The target was coenzyme PQQ synthesis protein D (PqqD) from Eubacteriales.

Target sequence: MESYKVKPGYVLREIAEEYLAVPVGTGGEIVILNPVSKLLWERMQAPQTLDELTAAVTDEYEIDPAEARNDILAFLTNLKNSNLLAE

Starting antibody Fv, with VH and VL each numbered sequentially: VH: EVQLVESGGGLVQPGGSLRLSCAASGFTFGSSIMHWVRQAPGKGLEWVASIETKSGRTSYADSVKGRFTISADTSKNTAYLQMNSLRAEDTAVYYCAREPLFTLNPFAMHYWGQGTLVTVSS VL: DIQMTQSPSSLSASVGDRVTITCRASQSIFINLAWYQQKPGKAPKLLIYSASNLESGVPSRFSGSRSGTDFTLTISSLQPEDFATYYCQQGGYLSATFGQGTKVEIK

A model of the two together, with the target as the first chain:
Amino acid sequence: MESYKVKPGYVLREIAEEYLAVPVGTGGEIVILNPVSKLLWERMQAPQTLDELTAAVTDEYEIDPAEARNDILAFLTNLKNSNLLAE
Amino acid sequence: EVQLVESGGGLVQPGGSLRLSCAASGFTFGSSIMHWVRQAPGKGLEWVASIETKSGRTSYADSVKGRFTISADTSKNTAYLQMNSLRAEDTAVYYCAREPLFTLNPFAMHYWGQGTLVTVSS
Amino acid sequence: DIQMTQSPSSLSASVGDRVTITCRASQSIFINLAWYQQKPGKAPKLLIYSASNLESGVPSRFSGSRSGTDFTLTISSLQPEDFATYYCQQGGYLSATFGQGTKVEIK
Repeated sequence: MESYKVKPGYVLREIAEEYLAVPVGTGGEIVILNPVSKLLWERMQAPQTLDELTAAVTDEYEIDPAEARNDILAFLTNLKNSNLLAE
Repeated sequence: EVQLVESGGGLVQPGGSLRLSCAASGFTFGSSIMHWVRQAPGKGLEWVASIETKSGRTSYADSVKGRFTISADTSKNTAYLQMNSLRAEDTAVYYCAREPLFTLNPFAMHYWGQGTLVTVSS
Repeated sequence: DIQMTQSPSSLSASVGDRVTITCRASQSIFINLAWYQQKPGKAPKLLIYSASNLESGVPSRFSGSRSGTDFTLTISSLQPEDFATYYCQQGGYLSATFGQGTKVEIK
């Protein structure tokens, strides 16, 4: 099963109810995360399958698992296209 | 499949009040991020207010703070915009819109209703 | 707080033309930039989110790019249905700001 991990070199911070992934060192930019995206980002500090991410979301949110899975796939595509997934 | 239908617009005098509704279907409303965006006749788009339906967290544009209240009723799958102390400059088409729960671009609004016209005039 | 300066405010073009619309943020916003199309009497339609990601169902002739705080929407070959007003929009966690719009008209 394919697994996904966020690019290393970011630290999470909360400032004024905004969640930020802040790059350590040079070459990155601040990533703004909403609460659900922060949940996924935290889990993806280690390799995660789509099933594991779906379970993490449905454990926290009252959302249909098929709806969550589709939304997570779109989110993962966005991470990939933004160079925020680990290789 | 996602549908948003606004209602409640109309003609109101300055200082008056209106309540707009946004009836939602095709997604899990109780775990959603909903927005109101307005557009004055012949003008551009202006974000007004947002609500995260699960937590009840809200945010407002400075132009409406203290006068407008966004809320949601998950049992009716409906978001609301209570507009008080209305002014002529509040005249606009009001759209409701939905942001994906999982996003790297907060406030990017993937689904929009048809809009409802509010006219504030003496 | 963040201002979005969109240019031009209007342009005239012919079917088949390459059209470029720009939007500049007053400070760094990374990829938090969306592009919308709006036709008269209709709601806005999302074209591009996260600066360069094409929304589902949007034709591939639309593309977005970023250079620092400068963002560009490109229509590679303008079609009759592309005559509309285009808006950029930035969003932070707590607020959003739209550009003033660019009206694309038939030459």

All structures and binding outcomes were predicted from modeled complexes, not measured.

## Mutant 1

If VL Asn53 in CDR-L2 were changed to Thr, binding would probably be about the same. Asn had hydrogen-bonded to the target's helical residues Asn78 and Asn81. Thr kept only the Asn78 bond, which apparently sufficed. The starting design remained the baseline.

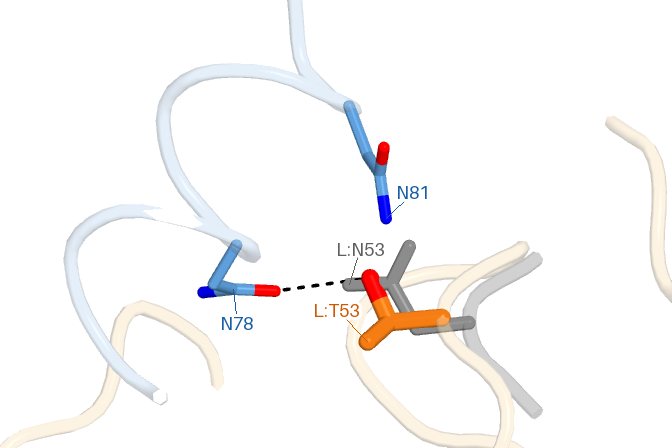
VL Asn53 to Thr near Asn78 and Asn81, with the old side chain gray, the new one orange and target residues blue. In every panel, a dashed line is a polar contact in that particular model; the description keeps to bonds found in a majority of the models.

## Mutant 2

Under the VH Lys54 to Val replacement in CDR-H2, predicted binding was strongly disfavored. Both side chains packed against Tyr61 in a target loop, so the contacts left the loss unexplained. Lysine's positive charge may have suited that acidic loop.

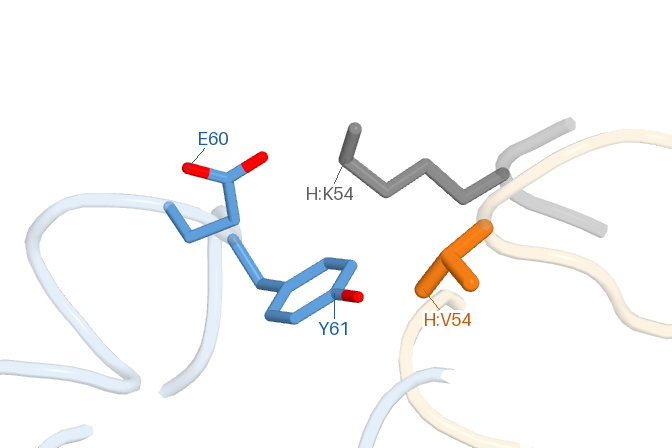
VH Lys54 to Val beside target Glu60 and Tyr61.

## Mutant 3

This mutant, carrying VL Tyr49 to Phe in the framework, roughly matched the baseline in predicted binding. Either ring only grazed the target's Asn78, suggesting that the hydroxyl contributed little. The baseline stood.

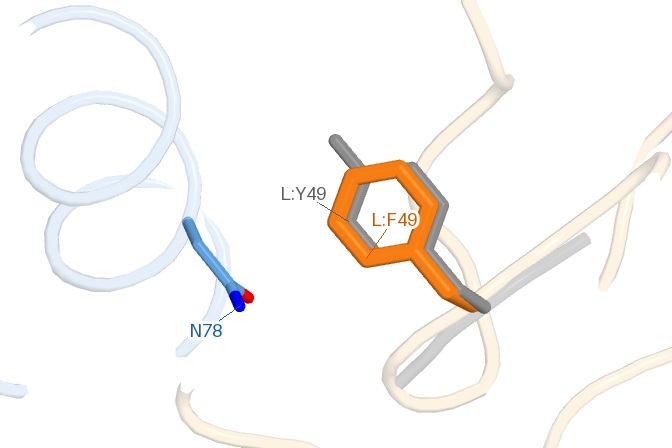
VL Tyr49 to Phe near target Asn78.

## Mutant 4

If VH Thr28 were changed to Ser and VH Leu104 to Ile, binding would probably be improved. In CDR-H1, Ser preserved the packing on the target's Ile63 and the hydrogen bonds to Glu67. In CDR-H3, Ile still lay against Phe75, Asn78 and Leu79 and also reached Val31, while neighboring VH Thr103 gained backbone hydrogen bonds with Asn34.

The differently branched side chain may have fitted this largely hydrophobic patch better, though neither replacement was tested alone. Both entered the baseline.

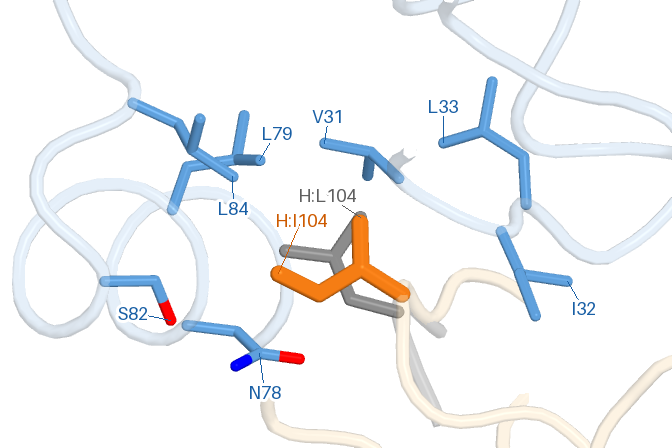
VH Leu104 to Ile among target residues including Val31, Asn78 and Leu79.

## Mutant 5

With VL Asn53 to Gly, the interaction was predicted to be much weaker. In the updated baseline, Asn had packed against and hydrogen-bonded to the target's Asn81. Gly made no lasting contact, and the binder shifted. Given the earlier tolerance of Thr, a polar side chain here probably helped hold the binder against the helix.

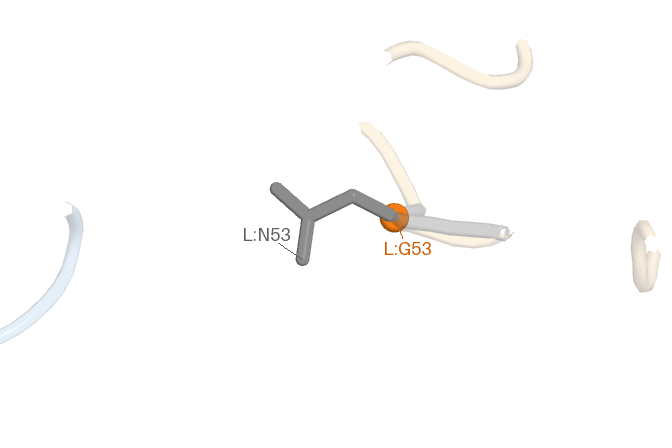
VL Asn53 to Gly, with the old binder overlaid on the new pose and no target residue close enough to draw.

## Mutant 6

The mutant combining VH Pro100 to Thr and VH Phe102 to Pro fell far below the baseline in predicted binding. Within CDR-H3, Phe had nestled among the target's Val36, Leu40, Val57, Asp71, Ile72 and Phe75, whereas Pro retained only Val36. Position 100 lost its backbone hydrogen bond to Asn34, and the binder moved. Emptying a hydrophobic pocket was a plausible cause, although the loop's shape may also have suffered.

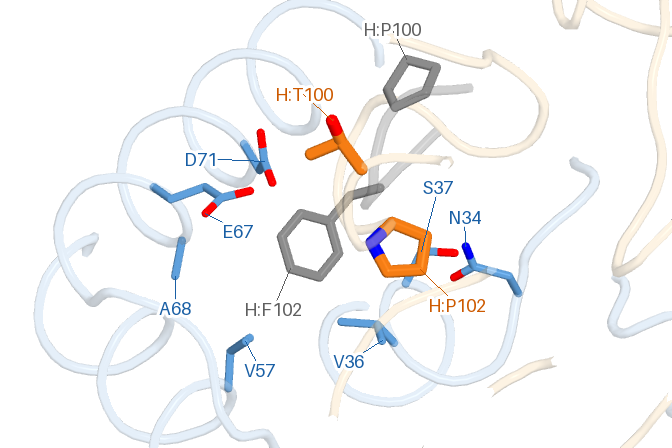
VH Phe102 to Pro and Pro100 to Thr near target Asn34, Val36, Val57 and Asp71.

## Mutant 7

If VH Pro106 became Leu and VL Asn53 became Tyr, binding would probably be severely compromised. Pro, in CDR-H3, had rested on the target's Ile32 and Asn34, and Leu left both as the binder shifted. Tyr hydrogen-bonded to Asn78 and Asn81, so suspicion fell more on the loss of the rigid proline, without isolating it.

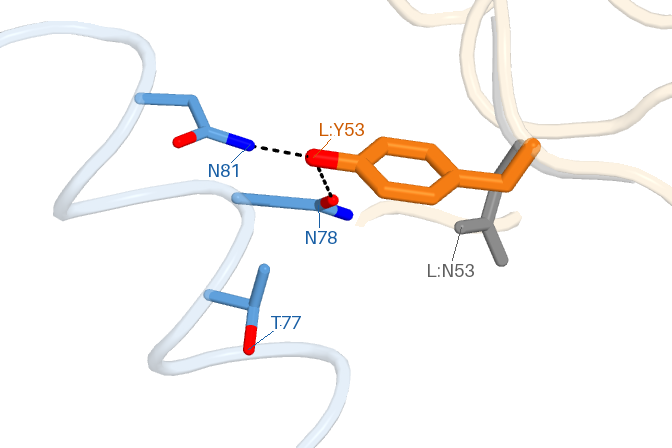
VL Asn53 to Tyr near target Thr77, Asn78 and Asn81, with the old binder overlaid on the new pose.

## Mutant 8

Under VL Asn32 to Ser together with VL Ser50 to Ala, predicted binding dropped sharply. Position 32, in CDR-L1, only brushed the target's Ile32 either way. Ala, in CDR-L2, lacked the hydroxyl that had bonded to Asn78, which may have contributed to the accompanying change in pose.

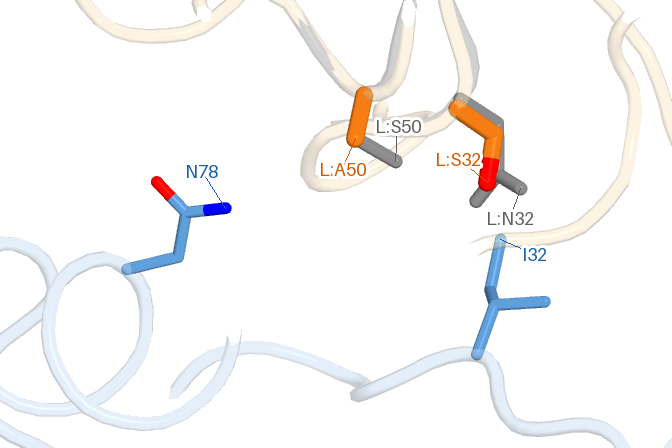
VL Ser50 to Ala and Asn32 to Ser near target Ile32 and Asn78, with the old binder overlaid on the new pose.

## Mutant 9

This mutant, carrying VL Phe30 to Tyr and VL Tyr93 to Ser, outperformed the baseline in predicted binding. The CDR-L1 ring at position 30 stayed against the target's Glu29. In CDR-L3, Ser packed on Glu18, giving up tyrosine's backbone hydrogen bond to that residue and its contact with Ile32. VH Ile104 also gained a backbone hydrogen bond to Asn78.

A smaller residue may have let the binder settle, but the credit could not be divided. Both replacements were carried forward.

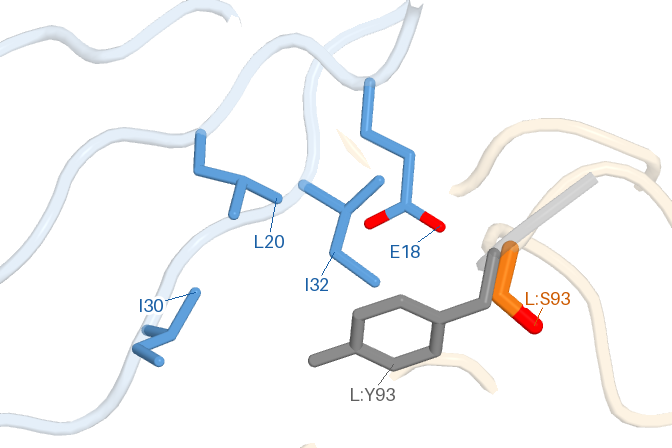
VL Tyr93 to Ser near target Glu18, Leu20, Ile30 and Ile32.

## Mutant 10

If VH Arg98 were replaced by Asn and VL Tyr49 by Ser, binding would probably be much poorer. Arg, at the base of CDR-H3, had lightly contacted the target's Glu67 and Asp71, and Asn made no stable contact. Tyr had by now packed on Asn78, which Ser scarcely reached. Losing either the positive charge near these acids or the ring could have mattered.

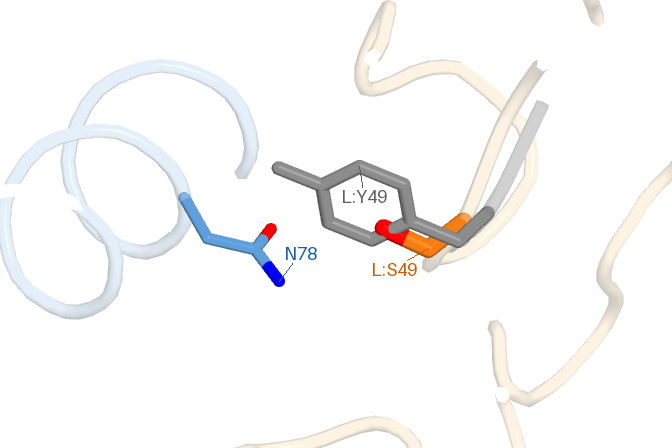
VL Tyr49 to Ser near target Asn78.

## Mutant 11

With VH Arg57 to Lys and VH Pro106 to Ala, the modeled interaction was heavily disfavored. Arg, in CDR-H2, had formed a salt bridge with the target's Glu17 and hydrogen-bonded to its backbone. Lys kept the charge but neither contact. Ala lost proline's packing on Ile32 and Asn34, and the binder shifted, with either replacement possibly responsible.

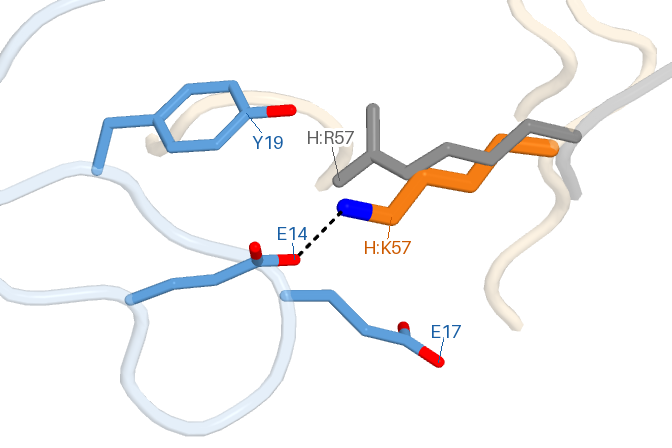
VH Arg57 to Lys near target Glu14, Glu17 and Tyr19, with the old binder overlaid on the new pose.

## Mutant 12

The mutant with VH Ser31 to Arg and VH Ile104 to Phe greatly underperformed the baseline in predicted binding. Ser, in CDR-H1, had lain against the target's Tyr61, and Ile against Val31, Phe75, Asn78 and Leu79. The new complex could not be modeled reliably, so crowding by the larger side chains remained a guess.

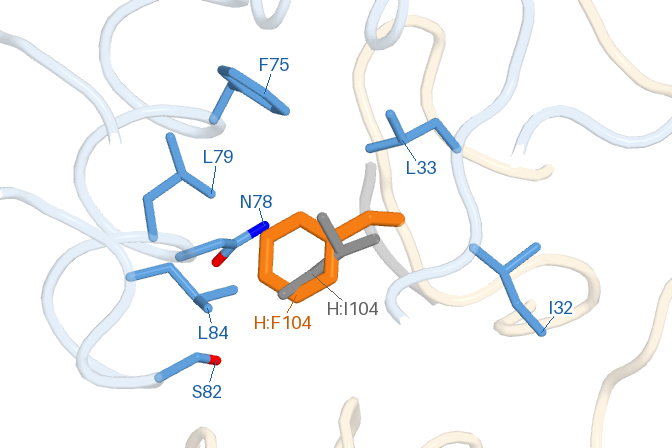
VH Ile104 to Phe with target residues including Phe75, Asn78 and Leu79.

## Mutant 13

If VL Ser50 alone were changed to Tyr, binding would probably be badly compromised. The ring packed on the target's Ser82, but serine's hydrogen bond to Asn78 disappeared. So did backbone bonds from VH Thr103 to Asn34 and from VH Ile104 to Asn78. As Ala had hinted, this site seemed to need a small hydrogen-bonding residue.

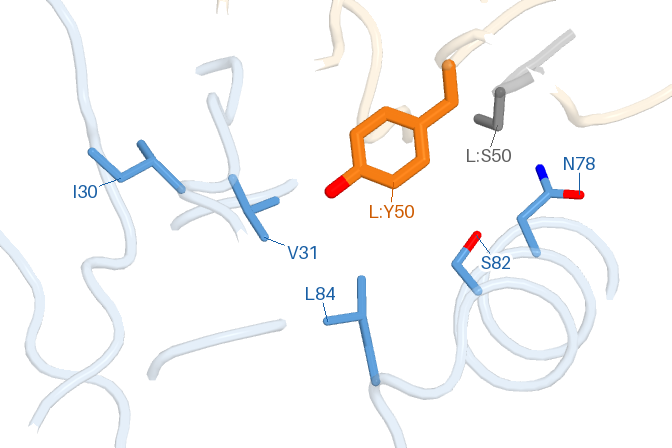
VL Ser50 to Tyr near target Val31, Asn78, Ser82 and Leu84.

## Mutant 14

Under VH Phe102 to Tyr and VL Asn53 to Asp, predicted binding fell steeply. Tyr left the pocket that Phe had filled and lay on the target's Ile63 as the binder moved. Asp hydrogen-bonded to Asn78 in place of Asn81. The mostly nonpolar pocket probably accommodated a hydroxyl poorly, though the added negative charge could also have hurt.

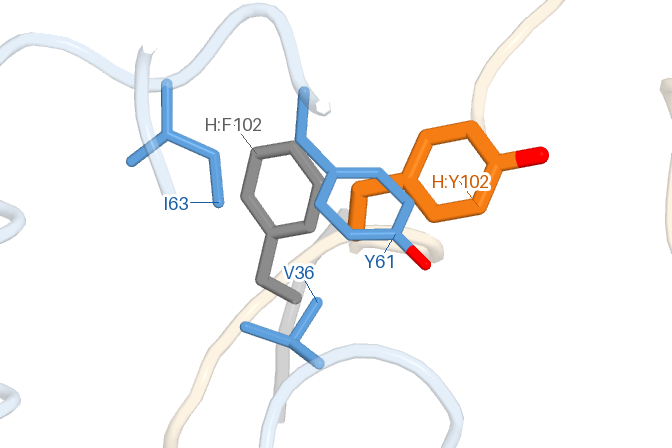
VH Phe102 to Tyr near target Val36, Tyr61 and Ile63, with the old binder overlaid on the new pose.

## Mutant 15

This mutant, carrying VL Ser50 to Gln and VL Leu94 to Tyr, trailed the baseline by far in predicted binding. Gln lost the bond to the target's Asn78, and Tyr, in CDR-L3, lost leucine's faint contacts with Ala16, Glu17 and Glu18. The binder shifted. Although not tested alone, Gln fitted the idea that position 50 needed to be short as well as polar.

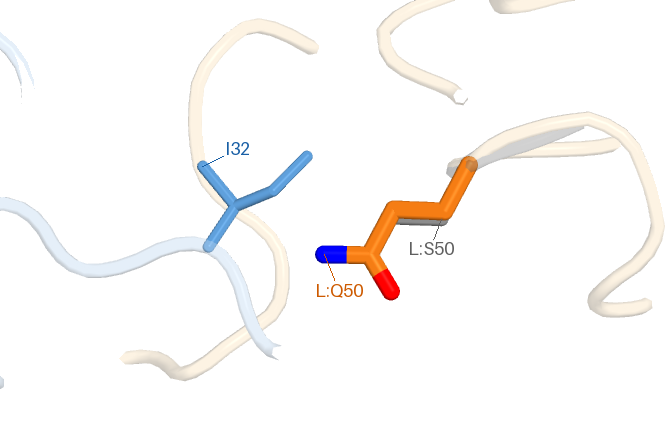
VL Ser50 to Gln near target Ile32, with the old binder overlaid on the new pose.

## Mutant 16

If VH Glu52 in CDR-H2 were changed to Tyr, binding would probably be improved. Glu had packed on the target's Pro35, while Tyr covered both Pro35 and Val36 at the start of a helix. An aromatic ring likely suited this nonpolar surface better than a carboxylate, even though VH Lys54 and VH Arg57 lost hydrogen bonds to the target's backbone. This mutant became the baseline.

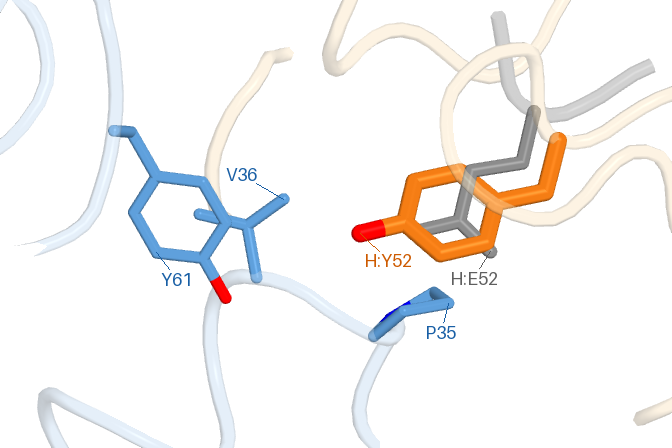
VH Glu52 to Tyr beside target Pro35, Val36 and Tyr61.

## Mutant 17

With VH Pro106 to Glu and VL Ser93 to Arg, the predicted interaction was strongly disfavored. Glu gave up the packing on the target's Ile32 and Asn34 and sat near Asp71, where like charges probably repelled. Arg traded serine's side-chain hydrogen bond to Glu18 for a backbone one and packed on Ile32, forming no salt bridge. As in the other mutants lacking VH Pro106, the second replacement left the cause uncertain.

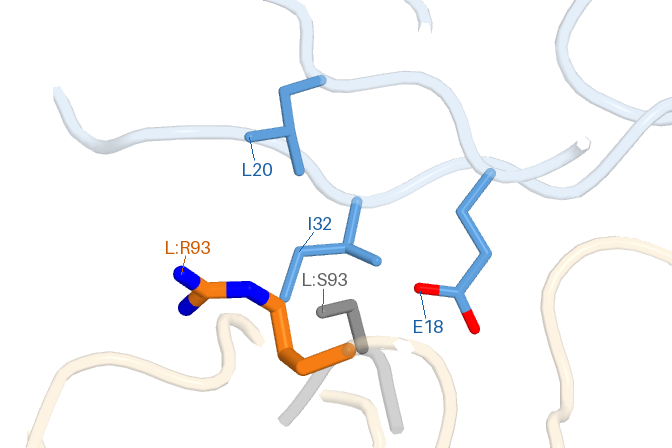
VL Ser93 to Arg near target Glu18, Leu20 and Ile32.

## What the target favored

The best design was mutant 16, predicted with a confident interface to bind far better than the start. It carried VH Thr28 to Ser, Glu52 to Tyr and Leu104 to Ile, with VL Phe30 to Tyr and Tyr93 to Ser.

Final sequence: VH: EVQLVESGGGLVQPGGSLRLSCAASGFSFGSSIMHWVRQAPGKGLEWVASIYTKSGRTSYADSVKGRFTISADTSKNTAYLQMNSLRAEDTAVYYCAREPLFTINPFAMHYWGQGTLVTVSS VL: DIQMTQSPSSLSASVGDRVTITCRASQSIYINLAWYQQKPGKAPKLLIYSASNLESGVPSRFSGSRSGTDFTLTISSLQPEDFATYYCQQGGSLSATFGQGTKVEIK

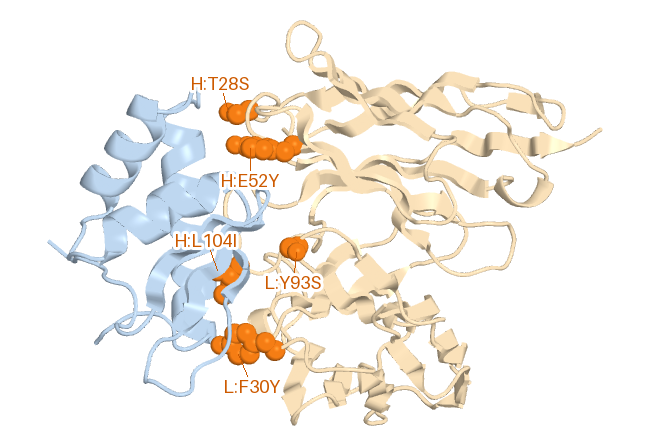
The final complex, with the target pale blue, the binder pale orange and side chains changed from the start as orange spheres.

The predictions favored an interface centered on CDR-H3, with VH Phe102 in the target's hydrophobic pocket, aliphatic VH Ile104 against Val31, Phe75 and Leu79, and VH Pro106 on Ile32. The loop's backbone hydrogen-bonded to Asn34, Ser37 and Asn78.

Around this core, they favored aromatic VH Tyr52 over Pro35 and Val36, small polar VL Ser50 at Asn78, and a modest, neutral polar residue at VL position 53. The best design also kept VH Lys54 against Tyr61, salt bridges from VH Arg57 to Glu17 and VL Arg66 to Glu29, and serines at VH 28 and VL 93 bonding to Glu67 and Glu18.

The clearest things to avoid were Val at VH 54, Gly at VL 53 and bulk at VL 50. Paired replacements also argued, less directly, against disturbing VH Phe102 or Pro106, enlarging VH Ile104, or placing an acid near the target's Asp71.